# Fitting a minibinder around a transposase phenylalanine

A phenylalanine sat in the middle of the modelled binding site, its aromatic ring projecting from a helix lined with other hydrophobic side chains. It belonged to the target, a transposase IS4-like domain-containing protein from Methanomicrobia.

Target sequence: MKGLKIEQGMIQDATFVYAEPGHCKKDTPRGDQAKTRRDKDGKIMSKNGKMHYGYKLHTIMDTTHDLIRRIETTTANVHDSQVDLSEKGEVVYRDRGYQGAKCKGYSATMKRGARGHPIGIRDKLRNLRISRKRSKGERPYAVIKNVFHAGLVKVTTLQRVRVKNMLAAFCYNIYQVKTIQNRV

Starting 68-residue minibinder: MKMEINPEAMEGFSKLTLRLRESPSEPGVYILDYEDPNDPDNPIMRVEVDSKEDLEEIKELGERVLNQ

The binder's four strands gathered around that ring, target Phe170, while its helix lay alongside, reaching from target Val163 to Lys178. All structures and outcomes here were computed, with designs judged on their predicted interfaces and nothing measured in an assay. Each design was made from the best one so far, called the parent, and its mutations were kept only if it scored above that parent.

## 1. Tyr34 to Gln

Changing binder Tyr34 to Gln brought a large predicted loss. From the third strand, the tyrosine had rested against target Ile174 and Val177, and without it the binder could not be placed reliably. A smaller, polar amide probably made a poor substitute for a ring covering these hydrophobic residues.

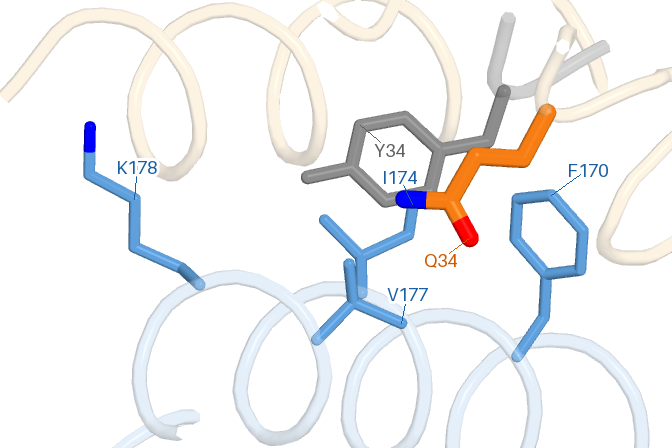
Binder Tyr34 to Gln, with the old side chain in gray, the new in orange, and target Phe170, Ile174, Val177 and Lys178 in blue. Throughout, dashed lines are the polar contacts of just the one model drawn; only those that persist from model to model count as bonds in the text.

## 2. Met10 to Ile and Leu55 to Asp

With Met10 to Ile and Leu55 to Asp, the binder scored below the parent. Its loop methionine had touched target His65, Val177 and Ile180, while its helix leucine had grazed target Leu167. The new arrangement was uncertain, and either the shorter, branched isoleucine or a charge beside Leu167 could have been responsible.

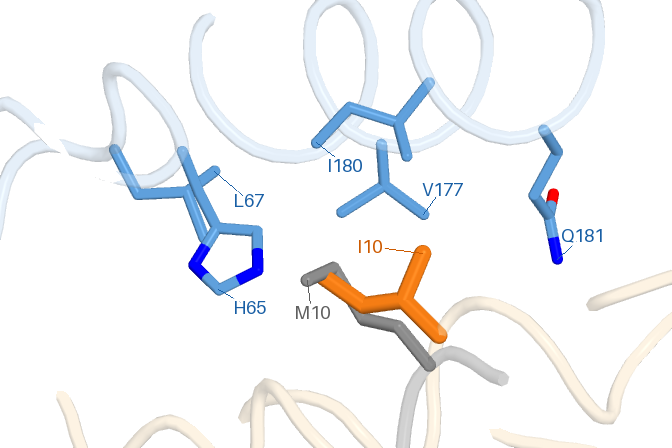
Binder Met10 to Ile near target His65, Leu67, Val177 and Ile180.

## 3. Leu16 to Phe and Ile44 to Leu

The binder mutations Leu16 to Phe and Ile44 to Leu scored far below the parent. Leu16, in a loop, had met target Gln181, and Ile44, on the fourth strand, had met target Val177. Both replacements stayed hydrophobic, suggesting a problem of shape, but no dependable complex emerged to locate it.

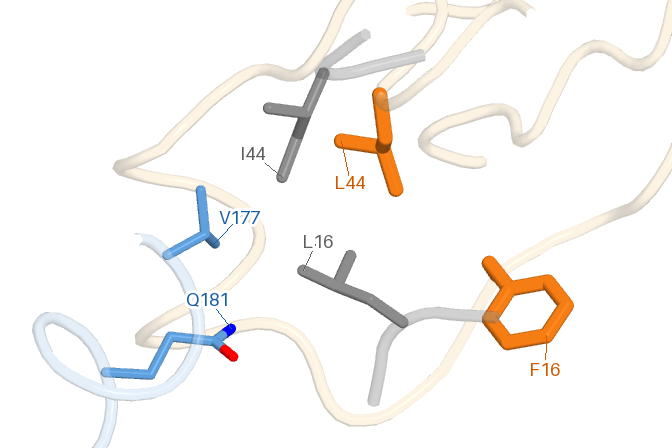
Binder Leu16 to Phe and Ile44 to Leu, laid onto the parent's pose, with target Val177 and Gln181.

## 4. Met3 to Val and Val47 to Asp

Pairing Met3 to Val with Val47 to Asp produced a large predicted loss. Both binder strand residues had contacted target Met166 and Phe170, with Met3 also reaching target Ala169. The variant's placement was unresolved. Valine may have lacked reach, or aspartate may have been costly to bury, since a carboxylate prefers water.

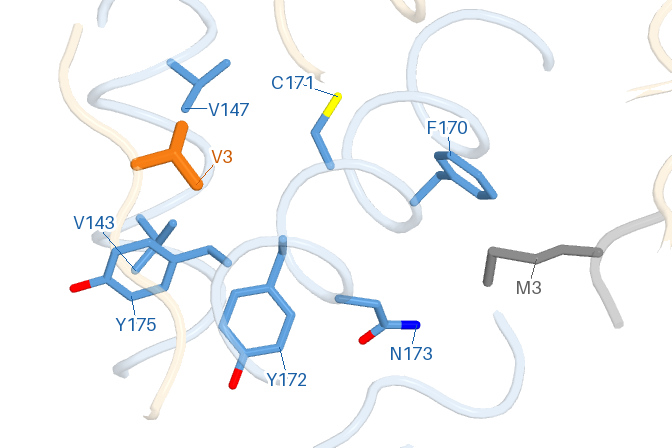
Binder Met3 to Val, laid onto the parent's pose, with target residues including Phe170, Cys171 and Asn173.

## 5. Met3 to Trp

On its own, binder Met3 to Trp scored below the parent. Flexible methionine had fitted against target Met166, Ala169 and Phe170, whereas tryptophan's contacts could not be assigned with confidence. Its rigid double ring was perhaps too bulky for the space.

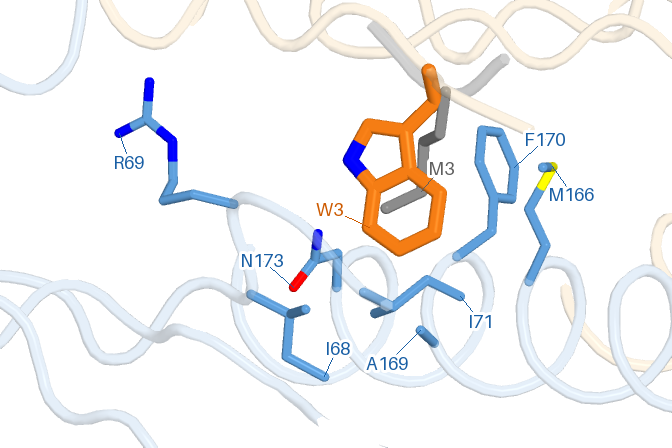
Binder Met3 to Trp beside target Ile68, Met166, Ala169 and Phe170.

## 6. Val47 to Asn and Val65 to Lys

A predicted loss followed the binder mutations Val47 to Asn and Val65 to Lys. Val47 had covered target Met166 and Phe170. Val65, in the helix, had touched target Tyr175 and made a backbone hydrogen bond to target Lys178. With the new geometry in doubt, polarity beside Phe170 and repulsion near Lys178 were both plausible causes.

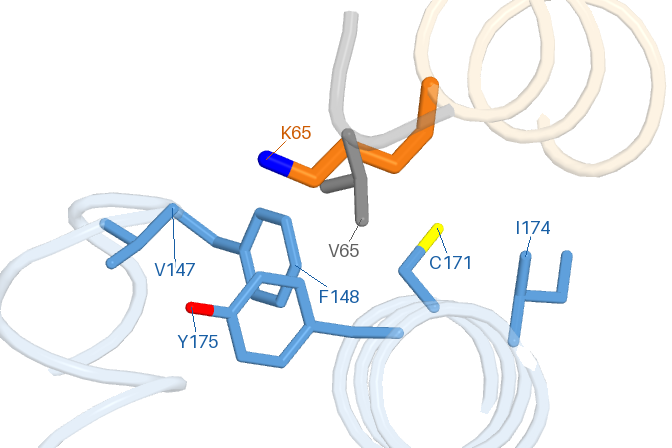
Binder Val65 to Lys near target Phe148, Ile174 and Tyr175.

## 7. Met10 to His and Glu57 to Ala

The binder carrying Met10 to His and Glu57 to Ala scored far below the parent. It gave up the methionine beside target His65, Val177 and Ile180, along with the helix glutamate's salt bridge to target Lys164, and had no clear docking position. Losing the charge pair may have mattered, but its effect was not isolated.

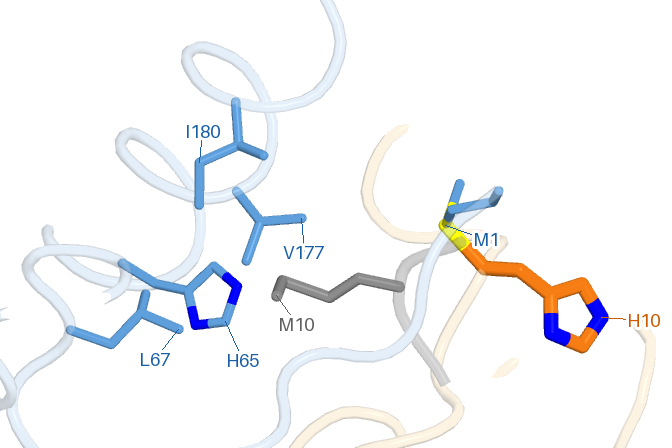
Binder Met10 to His among target His65, Leu67, Val177 and Ile180.

## 8. Met10 to Arg

Binder Met10 to Arg gave a predicted gain and became the new parent. Arginine left the methionine's patch at target His65, Val177 and Ile180 without finding a consistent partner. Elsewhere, binder Ile5 met target Leu4, and binder Pro7 touched target Lys5 and formed a backbone hydrogen bond with Leu4. Binder Leu18 lost contact with target Phe170. The benefit may therefore have been indirect, arising near the target's N-terminus.

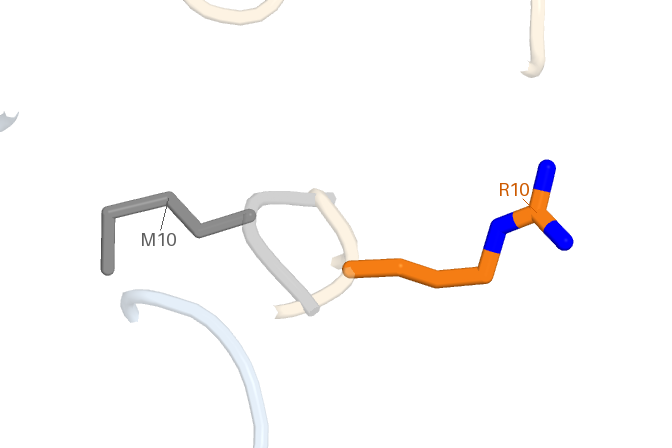
Binder Met10 to Arg, with the old binder laid onto the new pose and no target residue close enough to draw.

## 9. Gly12 to Glu

Mutating binder Gly12 to Glu caused a large predicted loss against the new parent. This loop position only brushed target Gln181 before and after, so the contacts did not explain the result. Possibly the loop needed glycine's unusual backbone freedom.

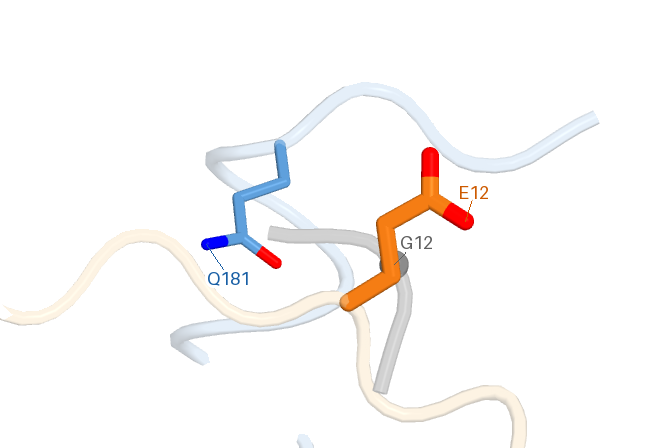
Binder Gly12 to Glu beside target Gln181, with the old binder laid onto the new pose.

## 10. Tyr34 to Asp

Binder Tyr34 to Asp scored far below the parent. The ring over target Ile174 and Val177 was removed again, and again the complex was poorly defined. Together with the glutamine result, this suggested that the position needed a broad, largely nonpolar surface.

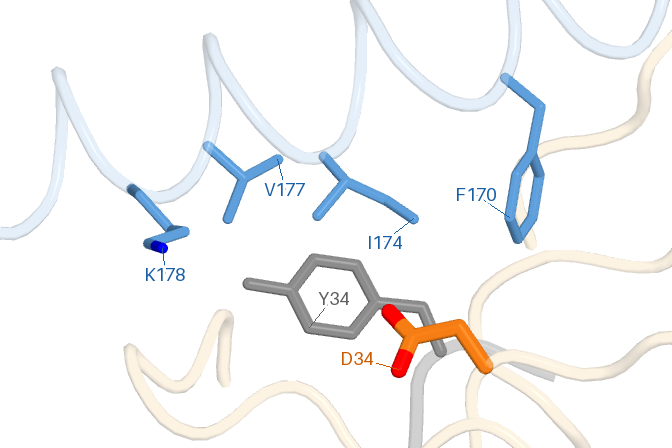
Binder Tyr34 to Asp facing target Phe170, Ile174, Val177 and Lys178.

## 11. Met3 to Phe and Val47 to Ala

Combining binder Met3 to Phe with Val47 to Ala led to a large predicted loss. In the parent, both had contacted target Met166 and Phe170, with the methionine also reaching target Ile68 and Ala169, and the valine target Leu167. No trustworthy fit emerged. The added ring may have crowded the site, or alanine may have left a gap.

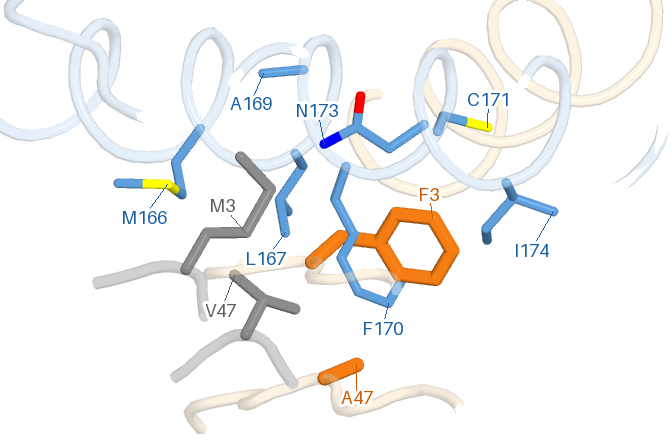
Binder Met3 to Phe and Val47 to Ala, laid onto the parent's pose, near target Met166, Leu167, Ala169 and Phe170.

## 12. Phe13 to Asp and Ile58 to Val

Together, binder Phe13 to Asp and Ile58 to Val scored above the parent, and both were carried forward. The loop phenylalanine had touched target Val177 and made a backbone hydrogen bond to target Gln181. Aspartate only skimmed Gln181, but binder Glu11 and Gly12 gained backbone hydrogen bonds to it.

In the helix, Val58 kept target Leu167 and traded Cys171 for Phe170. Binder Leu18 also regained Phe170, while binder Ala9 and Val49 lost target Leu4 and Val163, respectively. Either the rearranged loop or fuller coverage of Phe170 could have helped.

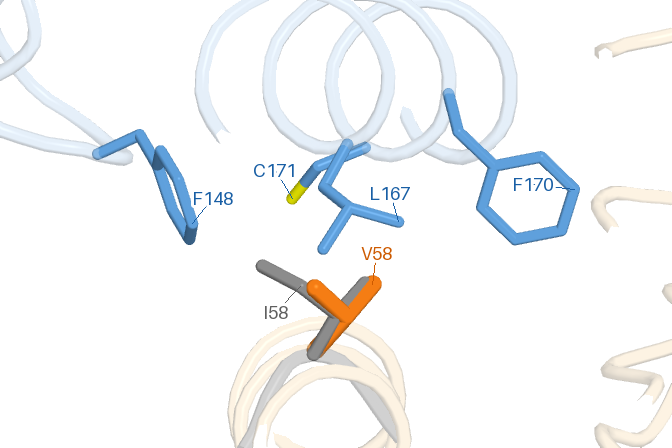
Binder Ile58 to Val with target Phe148, Leu167, Phe170 and Cys171.

## 13. Ile5 to Val

Shortening binder Ile5 to Val resulted in a large predicted loss. This first-strand isoleucine had leaned against target Arg69, a residue whose long side chain offers nonpolar surface as well as charge. One carbon less may have loosened that fit, though the variant's structure was too uncertain to tell.

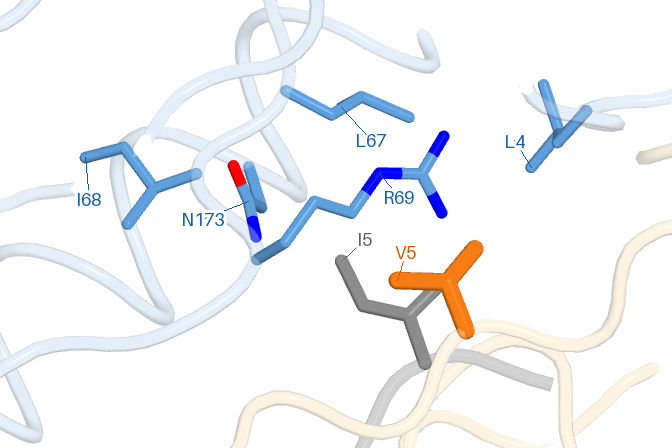
Binder Ile5 to Val near target Leu4, Leu67, Ile68 and Arg69.

## 14. Arg10 to Met and Leu61 to Gln

The binder mutations Arg10 to Met and Leu61 to Gln yielded a predicted gain, making this design the parent. Arginine had only brushed target Met1, whereas the restored methionine nestled against target His65, Leu67, Val177 and Ile180. In the helix, Gln61 kept target Phe148 but lost Cys171, and binder Glu11 lost its hydrogen bond to target Gln181.

Refilling the hydrophobic patch might seem the obvious explanation, but arginine had scored above methionine in design 8. Either Gln61 supplied the gain, or the preference at position 10 depended on the other mutations.

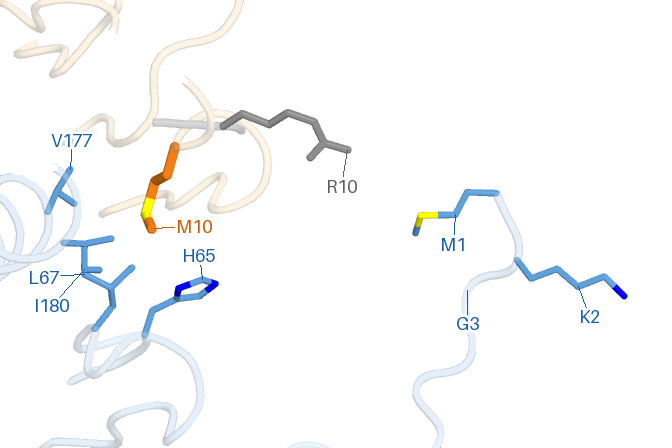
Binder Arg10 to Met with target Met1, His65, Leu67, Val177 and Ile180.

## 15. Met45 to Arg

With Met45 to Arg, the binder scored far below the parent. This fourth-strand methionine had lain across target Phe170, Asn173 and Ile174, and the variant found no convincing placement. A positive charge was probably hard to accommodate in the hydrophobic centre of the site.

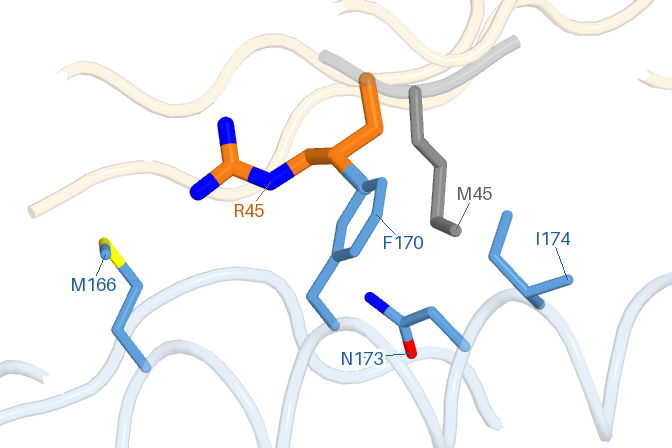
Binder Met45 to Arg beside target Met166, Phe170, Asn173 and Ile174.

## What this target wants from a binder

Design 14 was the best overall and scored far above the start. With position 10 back to methionine, it differed by Phe13 to Asp, Ile58 to Val and Leu61 to Gln.

Final sequence: MKMEINPEAMEGDSKLTLRLRESPSEPGVYILDYEDPNDPDNPIMRVEVDSKEDLEEVKEQGERVLNQ

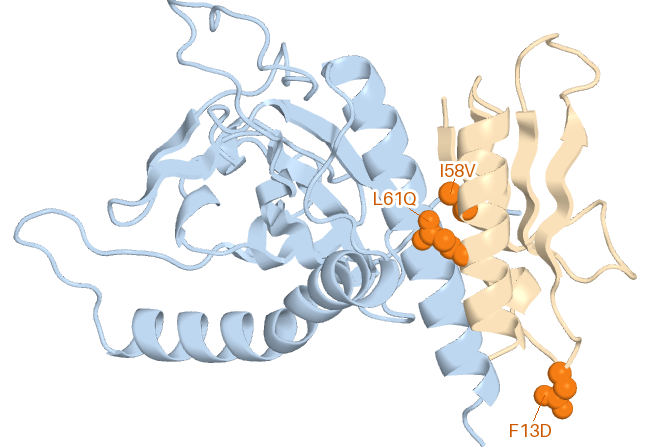
The whole final complex, with the target in pale blue, the binder in pale orange and side chains that differ from the start as orange spheres.

The predictions favored a closely fitted hydrophobic cover for target Phe170, supplied by binder Met3, Leu18, Leu32, Met45, Val47 and Val58. Single mutations in the binder supported flexible methionines at 3 and 45, an aromatic ring at 34 over target Ile174 and Val177, isoleucine at 5 against target Arg69, and glycine at 12.

Polar contacts bordered this core in the best model. Binder Asp54 and Glu57 formed salt bridges with target Lys164, and binder Gly12 and Val65 made backbone hydrogen bonds to target Gln181 and Lys178. Binder positions 13 and 61 accepted polar residues, while position 10 took methionine or arginine in different backgrounds.

The predictions argued against putting charged or small polar side chains in the core, and against assuming that any hydrophobic residue would do: both extra bulk at binder position 3 and one carbon less at position 5 brought predicted losses.